# Designing a nanobody against TrmB

The target is the sugar-specific transcriptional regulator TrmB from Lactobacillaceae, possibly just one domain of it.

Target sequence: MTEVRMTEVRHQEQLTGIEKRVYESLPIGAANAIKVKDLALQLHVPWRRLYTILHALASRGYLVGSSRTKRGGVFKIQTSSEYWYNVRMLEKNANSYRERANGLRQHERRFE

Starting nanobody, numbered sequentially along the chain: DVQLVESGGGLVQAGGSLRLSCAASGFTFSSYAMYWGRQAPGKGREWVSGIDNDKGDTYYADSVKGRFTISRDNAKNTLYLQMNNLKPEDTALYYCARLILRYRPREYWGQGTQVTVSS

Predicted complex (target, then binder):
């Protein structure tokens, strides 16, 4: 068998409850980003809970992005440029944490 | 059926070069931005490089910028990754994928091609 093996993160076919309200309320595109606290007020949820919901959506593969401009906030990723920017910044942070962990692991050889 | 078949991996000495290919079929290749990722043993998947379908703008992870070059040939439905000045930390399974900007994104990738860089 020569078929390509595909690994996919399974996520629910439809959103329900608060997750649906959050995702449907996200503006499309970085130019229309909304501050998380403003979205939380709009949806009548605590902003810390809203952050948790946005993180869960992004981790499940929904196109949730953030912008760090003065009009920064959250939005639905619309363009490849928005996608590459968001992924690159997340990978940069992950690489920074990985580098620190690798540095500490070199000391493992000295605690034998 | 969407198919992505990576090739060009192998064992190479540090400082060496490899060129990876990704043969695509089952979709209109020129309509999608494409990217390379990699997975080293015991680590999660890491995005490496992306290329847009319109103007062909390219993007790189900081760890590979200046050493790797992504390119595409839409006539051959093929994505490439030229890897120069390879380092042991580049050792990983390399895979290609298309970028899907939709409500319910899914990742489709092949089995990958192994790159092993010895010191």
């Amino acid at each position: 068998m020569t078929e390509v093996r595909m690994t996919e993160v399974r996520h629910q076919e439809q959103l329900t409850g608060i997750e649906k309200r959050v995702y449907e309320s996200l503006p499309i595109g970085a130019a229309n980003a909304i501050k998380v606290k403003d979205l939380a007020l709009q949806l009548h949820v605590p902003w810390r809970r809203l952050y948790t919901i946005l993180h869960a959506l992004a981790s499940r593969g929904y196109l949730v992005g953030s912008s760090r401009t003065k009009r920064g906030g959250v939005f639905k990723i619309q363009t490849s440029s928005e996608y590459w920017y968001n992924v690159r910044m997340l990978e940069k942070n992950a690489n920074s944490y990985r580098e620190r962990a690798n540095g500490l692991r070199q000391h493992e050889r000295r605690f034998e | 059926d969407v198919q992505l078949v990576e090739s060009g991996g192998g064992l190479v000495q540090a400082g060496g070069s490899l060129r990876l290919s990704c043969a695509a079929s089952g979709f209109t290749f020129s309509s999608y931005a494409m990217y390379w990722g990699r997975q080293a043993p015991g680590k999660g998947r890491e995005w490496v490089s992306g290329i847009d379908n319109d103007k062909g703008d390219t993007y790189y992870a900081d760890s590979v910028k200046g050493r790797f070059t992504i390119s595409r040939d839409n006539a051959k439905n093929t994505l490439y990754l030229q890897m120069n000045n390879l380092k042991p930390e580049d050792t990983a399974l390399y895979y290609c994928a298309r970028l899907i900007l939709r409500y319910r994104p899914r990742e489709y990738w092949g089995q990958g091609t192994q790159v092993t860089v010895s010191s």

Nothing here has been measured: every structure and every effect on binding is a computed prediction.

1. What should we expect from E107Y? Glu107, in the nanobody's CDR3 loop, only grazes the target's Met6, Thr7 and Glu8. Binding is predicted to be impaired relative to the parent, the best design so far. The mutant cannot be placed reliably on the target, and such faint original contacts do not explain the loss.

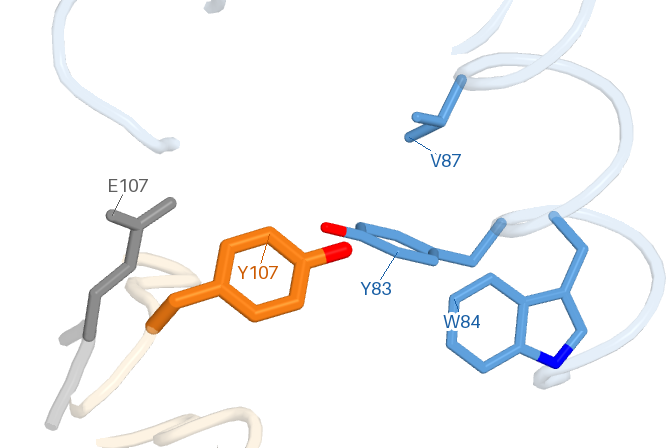
E107Y overlaid on the parent's pose near Tyr83, Trp84 and Val87, with the old side chain gray, the new one orange and target residues blue. Here and below, any dashes link polar atoms that lie close in one sampled model; the text follows the consensus of the predictions, so the two can differ.

2. Tyr59 in CDR2 rests against the target's Trp84. What is the net effect of Y59I? A loss in predicted binding, with no dependable bound structure. A branched isoleucine probably cannot replace the broad face that tyrosine offers to tryptophan.

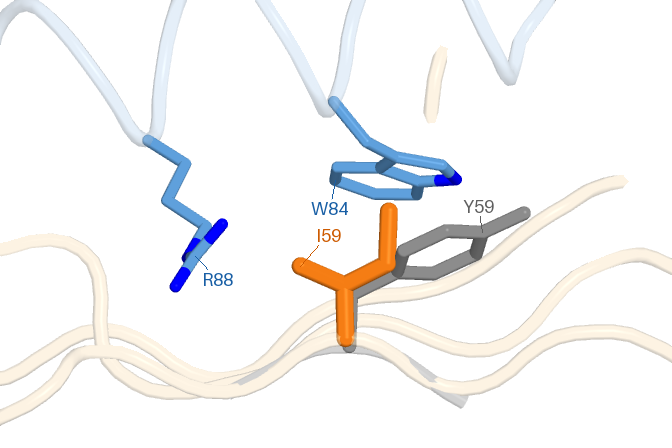
Y59I overlaid on the parent's pose, with target Trp84 and Arg88.

3. Do A33E and R102K together loosen the nanobody's hold? Ala33 in CDR1 lightly brushes target Trp84, as Arg102 in CDR3 does target Leu63. Yes, the predicted hold is reduced, and the binding geometry becomes uncertain. An acid beside the tryptophan may be unwelcome, but the two replacements cannot be judged separately.

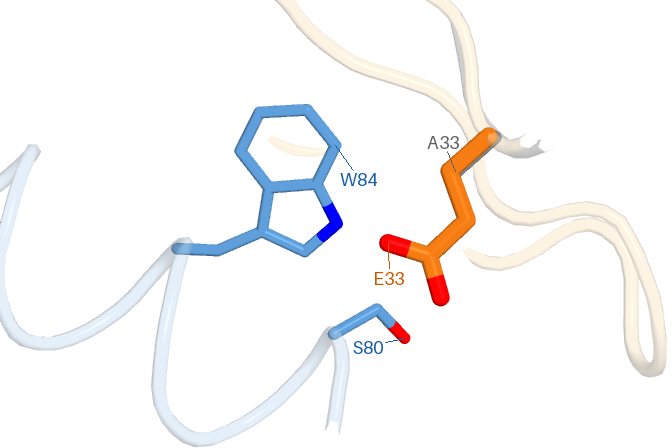
A33E superimposed on the parent, beside target Ser80 and Trp84.

4. Leu99 in CDR3 nestles against Ser80, Tyr83 and Trp84 on a target helix. How would L99M change the interaction? It is predicted to weaken it, and no convincing complex emerges. Both side chains are hydrophobic, so leucine's compact, branched shape may be what matters.

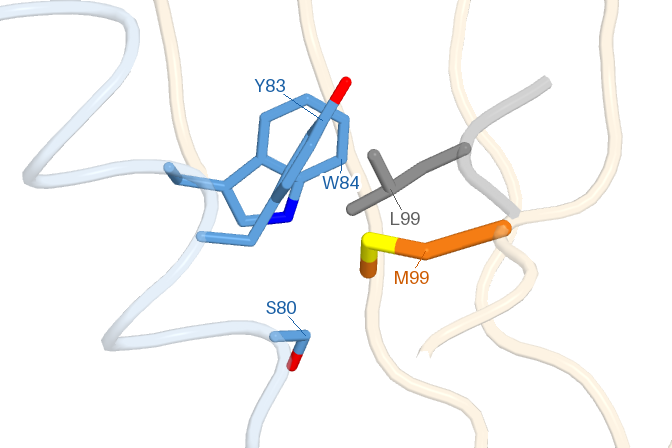
L99M with target Ser80, Tyr83 and Trp84.

5. What is the expected outcome of pairing P105V with R106Y in CDR3? Pro105 has no consistent target contact, while Arg106 forms a salt bridge with target Glu8. Predicted binding improves, and this mutant becomes the parent. Val105 makes a backbone-to-backbone hydrogen bond with target Gly61 and sits against Gly61, Leu63 and Tyr83, while Tyr106 meets target Val9. Nearby, Tyr103 gains a backbone hydrogen bond to target Tyr23 and Arg104 bonds to the backbone of target Arg60, though Leu99 loses touch with target Ser80. Valine supplies a backbone NH that proline lacks, which may help seat the loop, but the credit belongs to the pair.

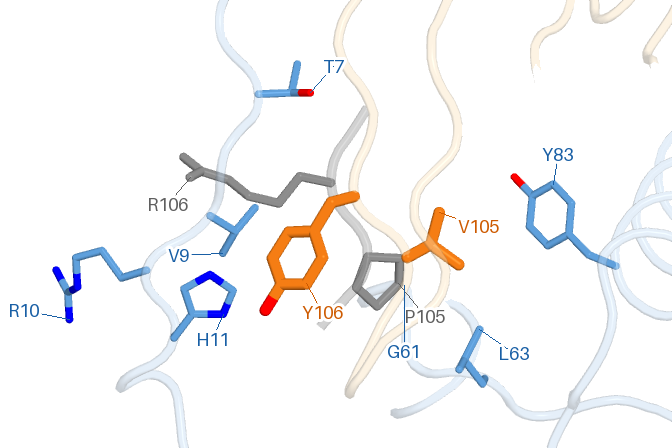
P105V and R106Y with target residues including Val9, Gly61, Leu63 and Tyr83.

6. Asp54 in CDR2 makes no lasting contact with the target. What is the net effect of reversing its charge with D54K? Essentially none is predicted, and the parent stays. Lys54 finds no steady partner either, which probably explains the indifference.

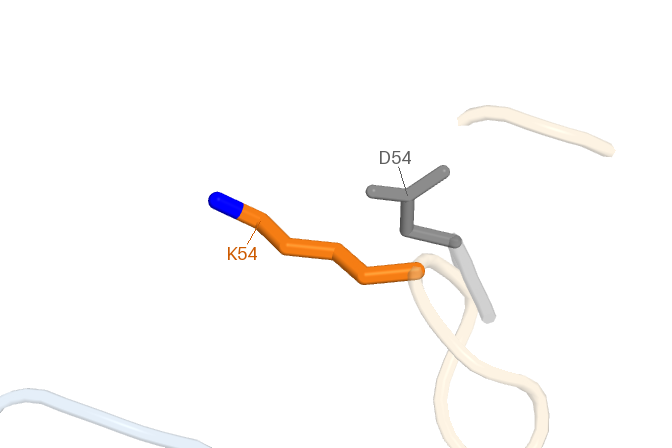
D54K, with no target residue close enough to draw.

7. Does L101H reduce the nanobody's grip? Leu101 in CDR3 lies against target Ser80 and Tyr83. Yes, the predicted grip is much weaker, and the mutant has no reliable placement. A flat, more polar histidine ring seems poorly suited to a spot that leucine fills with hydrocarbon.

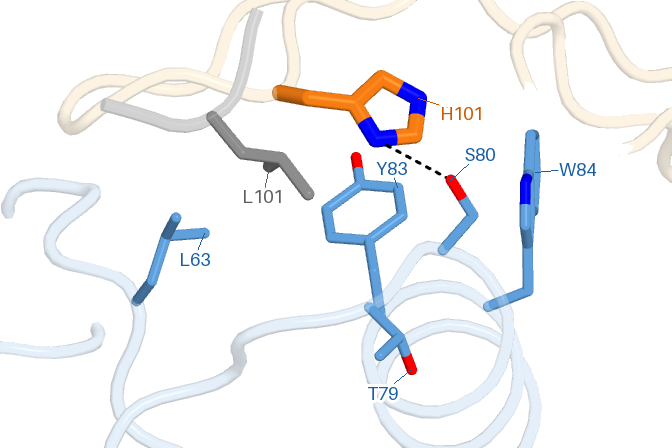
L101H among target Leu63, Thr79, Ser80, Tyr83 and Trp84.

8. How would L101I, at the same contact with target Ser80 and Tyr83, change the interaction? It is expected to weaken it. Ile101 keeps both partners and adds target Leu63, so the contacts alone do not explain the result. Branching closer to the backbone may suit the loop less well.

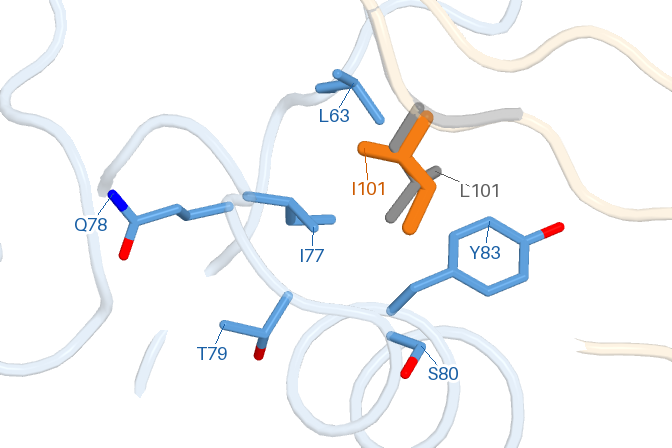
L101I with target residues including Leu63, Ser80 and Tyr83.

9. What should we expect from R104L plus Y108T in CDR3? Arg104 touches target Val9, Gly61 and Tyr62 and hydrogen-bonds to the Arg60 backbone, while Tyr108 leans on target Val4 and Met6. Binding is predicted to suffer, with no trustworthy bound arrangement. Leucine cannot make a side-chain hydrogen bond and threonine offers less surface than tyrosine, so either could contribute.

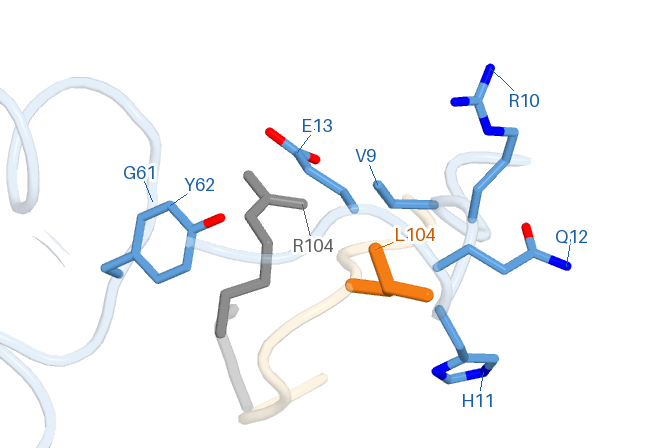
R104L overlaid on the parent's pose, near target Val9, Gly61 and Tyr62.

10. What is the net effect of R104S, which replaces only that arginine beside the target's Arg60 to Tyr62 stretch? Predicted binding is about the same, so the parent keeps Arg104. Ser104 touches target Gln12 and Tyr62 and lacks the bond to Arg60, suggesting that this bond is dispensable.

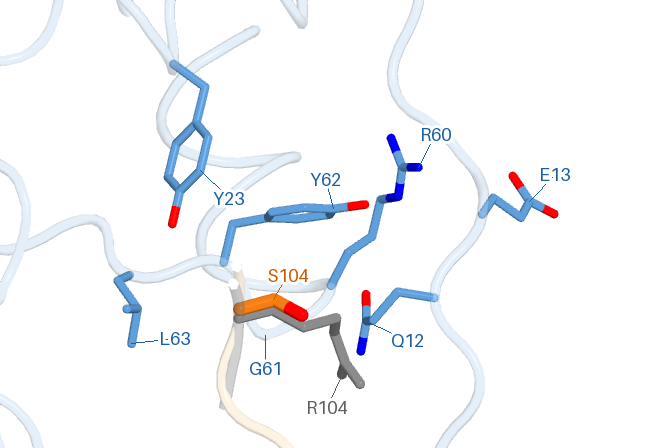
R104S with target residues including Gln12, Arg60 and Tyr62.

11. Asp52 in CDR2 hydrogen-bonds to target Ser80, and Val105 in CDR3 fits against target Gly61, Leu63 and Tyr83. Do D52W and V105W together loosen the hold? Yes, the predicted hold falls sharply, and no clear complex forms. Tryptophan may be too bulky at either site or both.

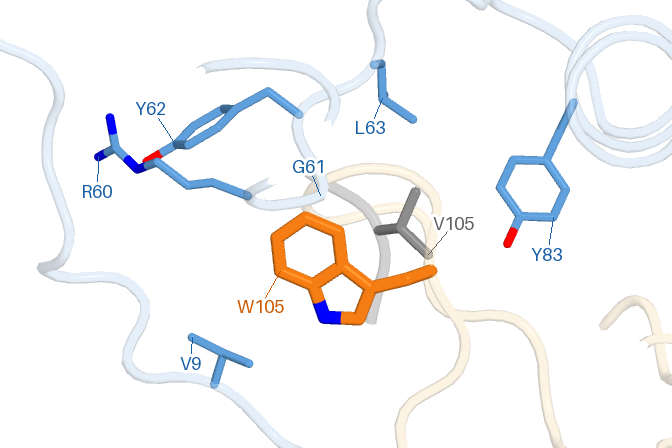
V105W superimposed on the parent, near target Gly61, Leu63 and Tyr83.

12. How would R102G change the interaction? Arg102 in CDR3 only skims target Leu63. The replacement is predicted to strengthen binding greatly, and this mutant becomes the parent. Gly102 still hardly touches Leu63, but neighboring Tyr103 gains a hydrogen bond to target Glu24, while Glu107 loses one to target Tyr83. Glycine allows backbone angles that other residues resist, so it may let the loop settle more comfortably.

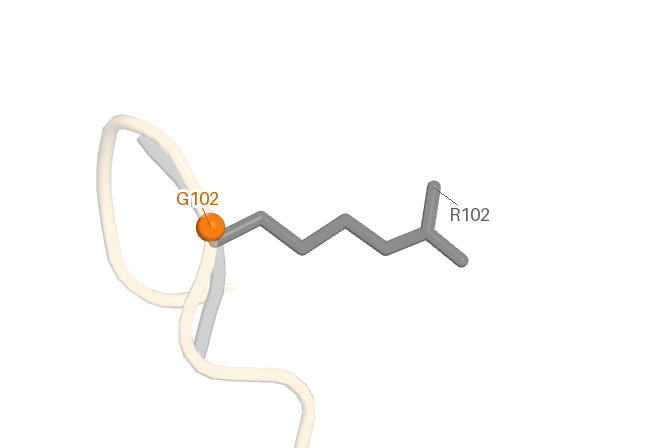
R102G, with no target residue near enough to show.

13. Ala33 in CDR1 now just reaches target Ser80. What is the expected outcome of A33L? Predicted binding improves, and the replacement is carried forward. Leu33 presses against Ser80, and framework Trp47 gains a backbone hydrogen bond to target Glu91, though Leu101 loses contact with target Thr79. The larger nonpolar side chain probably fills space that alanine leaves empty.

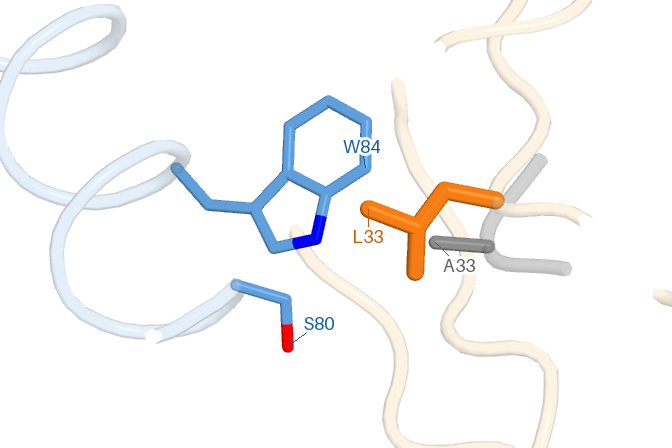
A33L beside target Ser80 and Trp84.

14. With Leu33 resting on target Ser80, what is the net effect of L33D? A large loss in predicted binding, with no well-defined complex. Aspartate offers less nonpolar surface, and its charge is probably costly to shield from water here. That would also fit the earlier mutant carrying Glu33.

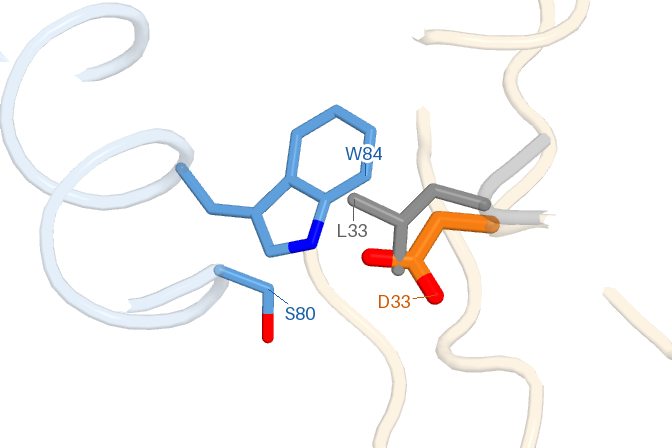
L33D overlaid on the parent's pose, with target Ser80 and Trp84.

15. Does D52M weaken the hold? In this parent, Asp52 of CDR2 hydrogen-bonds to both Ser80 and Trp84 of the target. Yes, the predicted hold is far weaker, and the mutant's placement is uncertain. Methionine, like the tryptophan tried earlier, lacks aspartate's oxygen acceptors, which suggests that these bonds matter.

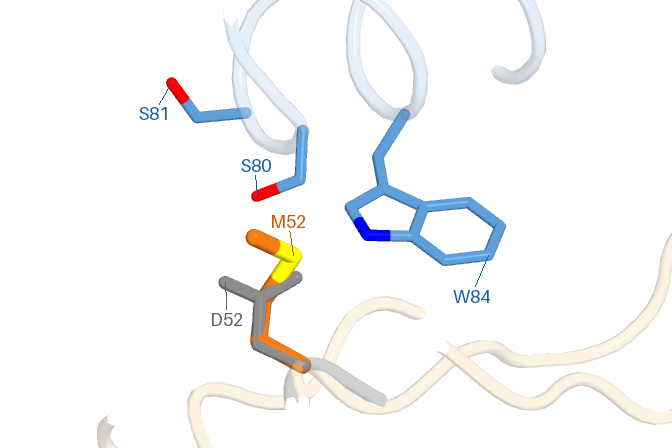
D52M superimposed on the parent, with target Ser80, Ser81 and Trp84.

16. Gly50 in CDR2 makes only glancing contact with target Trp84. How would G50D change the interaction? It is predicted to weaken it severely, leaving no credible bound structure. The cause could be the new charge, the added bulk or the loss of glycine's backbone freedom.

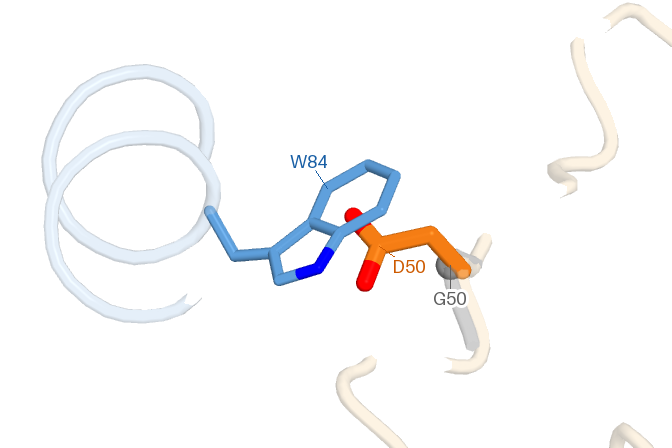
G50D overlaid on the parent's pose, beside target Trp84.

17. What should we expect from G50L, which puts a nonpolar side chain in place of that glycine at the edge of target Trp84? Predicted binding is greatly impaired, again without a reliable placement. Since charged and nonpolar replacements both fare badly, the likely issue is space: glycine may leave room for the target's tryptophan.

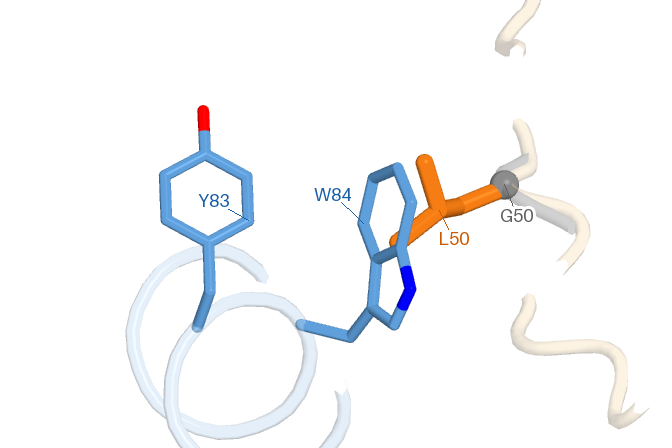
G50L superimposed on the parent, with target Tyr83 and Trp84.

18. What is the net effect of combining L33D with E107D? Leu33 in CDR1 sits on target Ser80, and Glu107 in CDR3 grazes target Tyr83. The result is a large predicted loss. Asp33 hydrogen-bonds to Ser80, Asp107 brushes target Arg5, Met6 and Thr7, Tyr106 picks up target Val9, and Trp47 stops leaning on target Glu91. L33D is similarly damaging alone, so it could account for the loss, with the new hydrogen bond apparently a poor trade for leucine's packing.

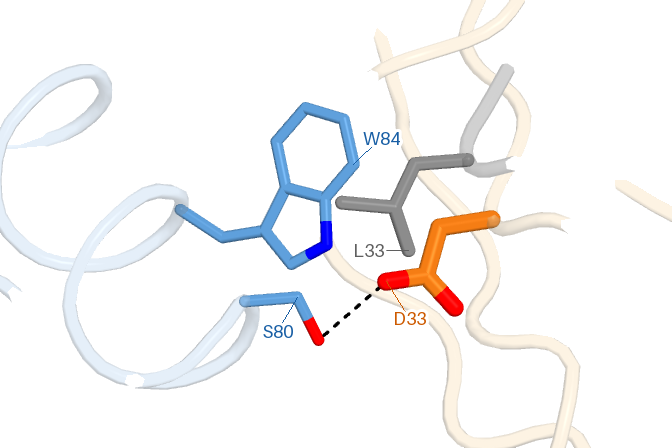
L33D with target Ser80 and Trp84.

The best design overall is mutant 13, which carries A33L, R102G, P105V and R106Y. It is predicted to bind far better than the starting nanobody, and its interface is modelled with confidence.

Final sequence: DVQLVESGGGLVQAGGSLRLSCAASGFTFSSYLMYWGRQAPGKGREWVSGIDNDKGDTYYADSVKGRFTISRDNAKNTLYLQMNNLKPEDTALYYCARLILGYRVYEYWGQGTQVTVSS

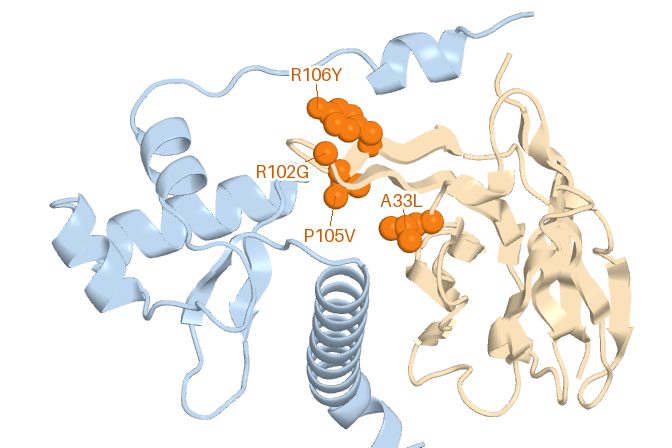
The final complex, with the target pale blue, the nanobody pale orange and side chains that differ from the start as orange spheres.

So what does TrmB want from a binder? The predictions favor a close fit around the target helix bearing Ser80, Tyr83 and Trp84. On the nanobody, that means aromatic Tyr35, Trp47 and Tyr59 around the tryptophan, leucines at 33, 99 and 101, a small hydrogen-bond acceptor in Asp52, and no side chain at 50.

They also favor a CDR3 loop that lies along the target's Gly61 and Tyr62. Gly102 appears to supply flexibility, Tyr103 reaches target Tyr23 and Glu24, and Val105, introduced together with Tyr106, pairs its backbone with target Gly61. Nanobody positions 54 and 104 look more forgiving, accepting lysine and serine respectively.

The predictions argue against an acid at nanobody position 33, added bulk at 50, large nonpolar residues at 52 and loss of the ring at 59. Even conservative replacements of Leu99 and Leu101 reduce predicted binding, so this surface seems to need a particular shape as well as a hydrophobic side chain.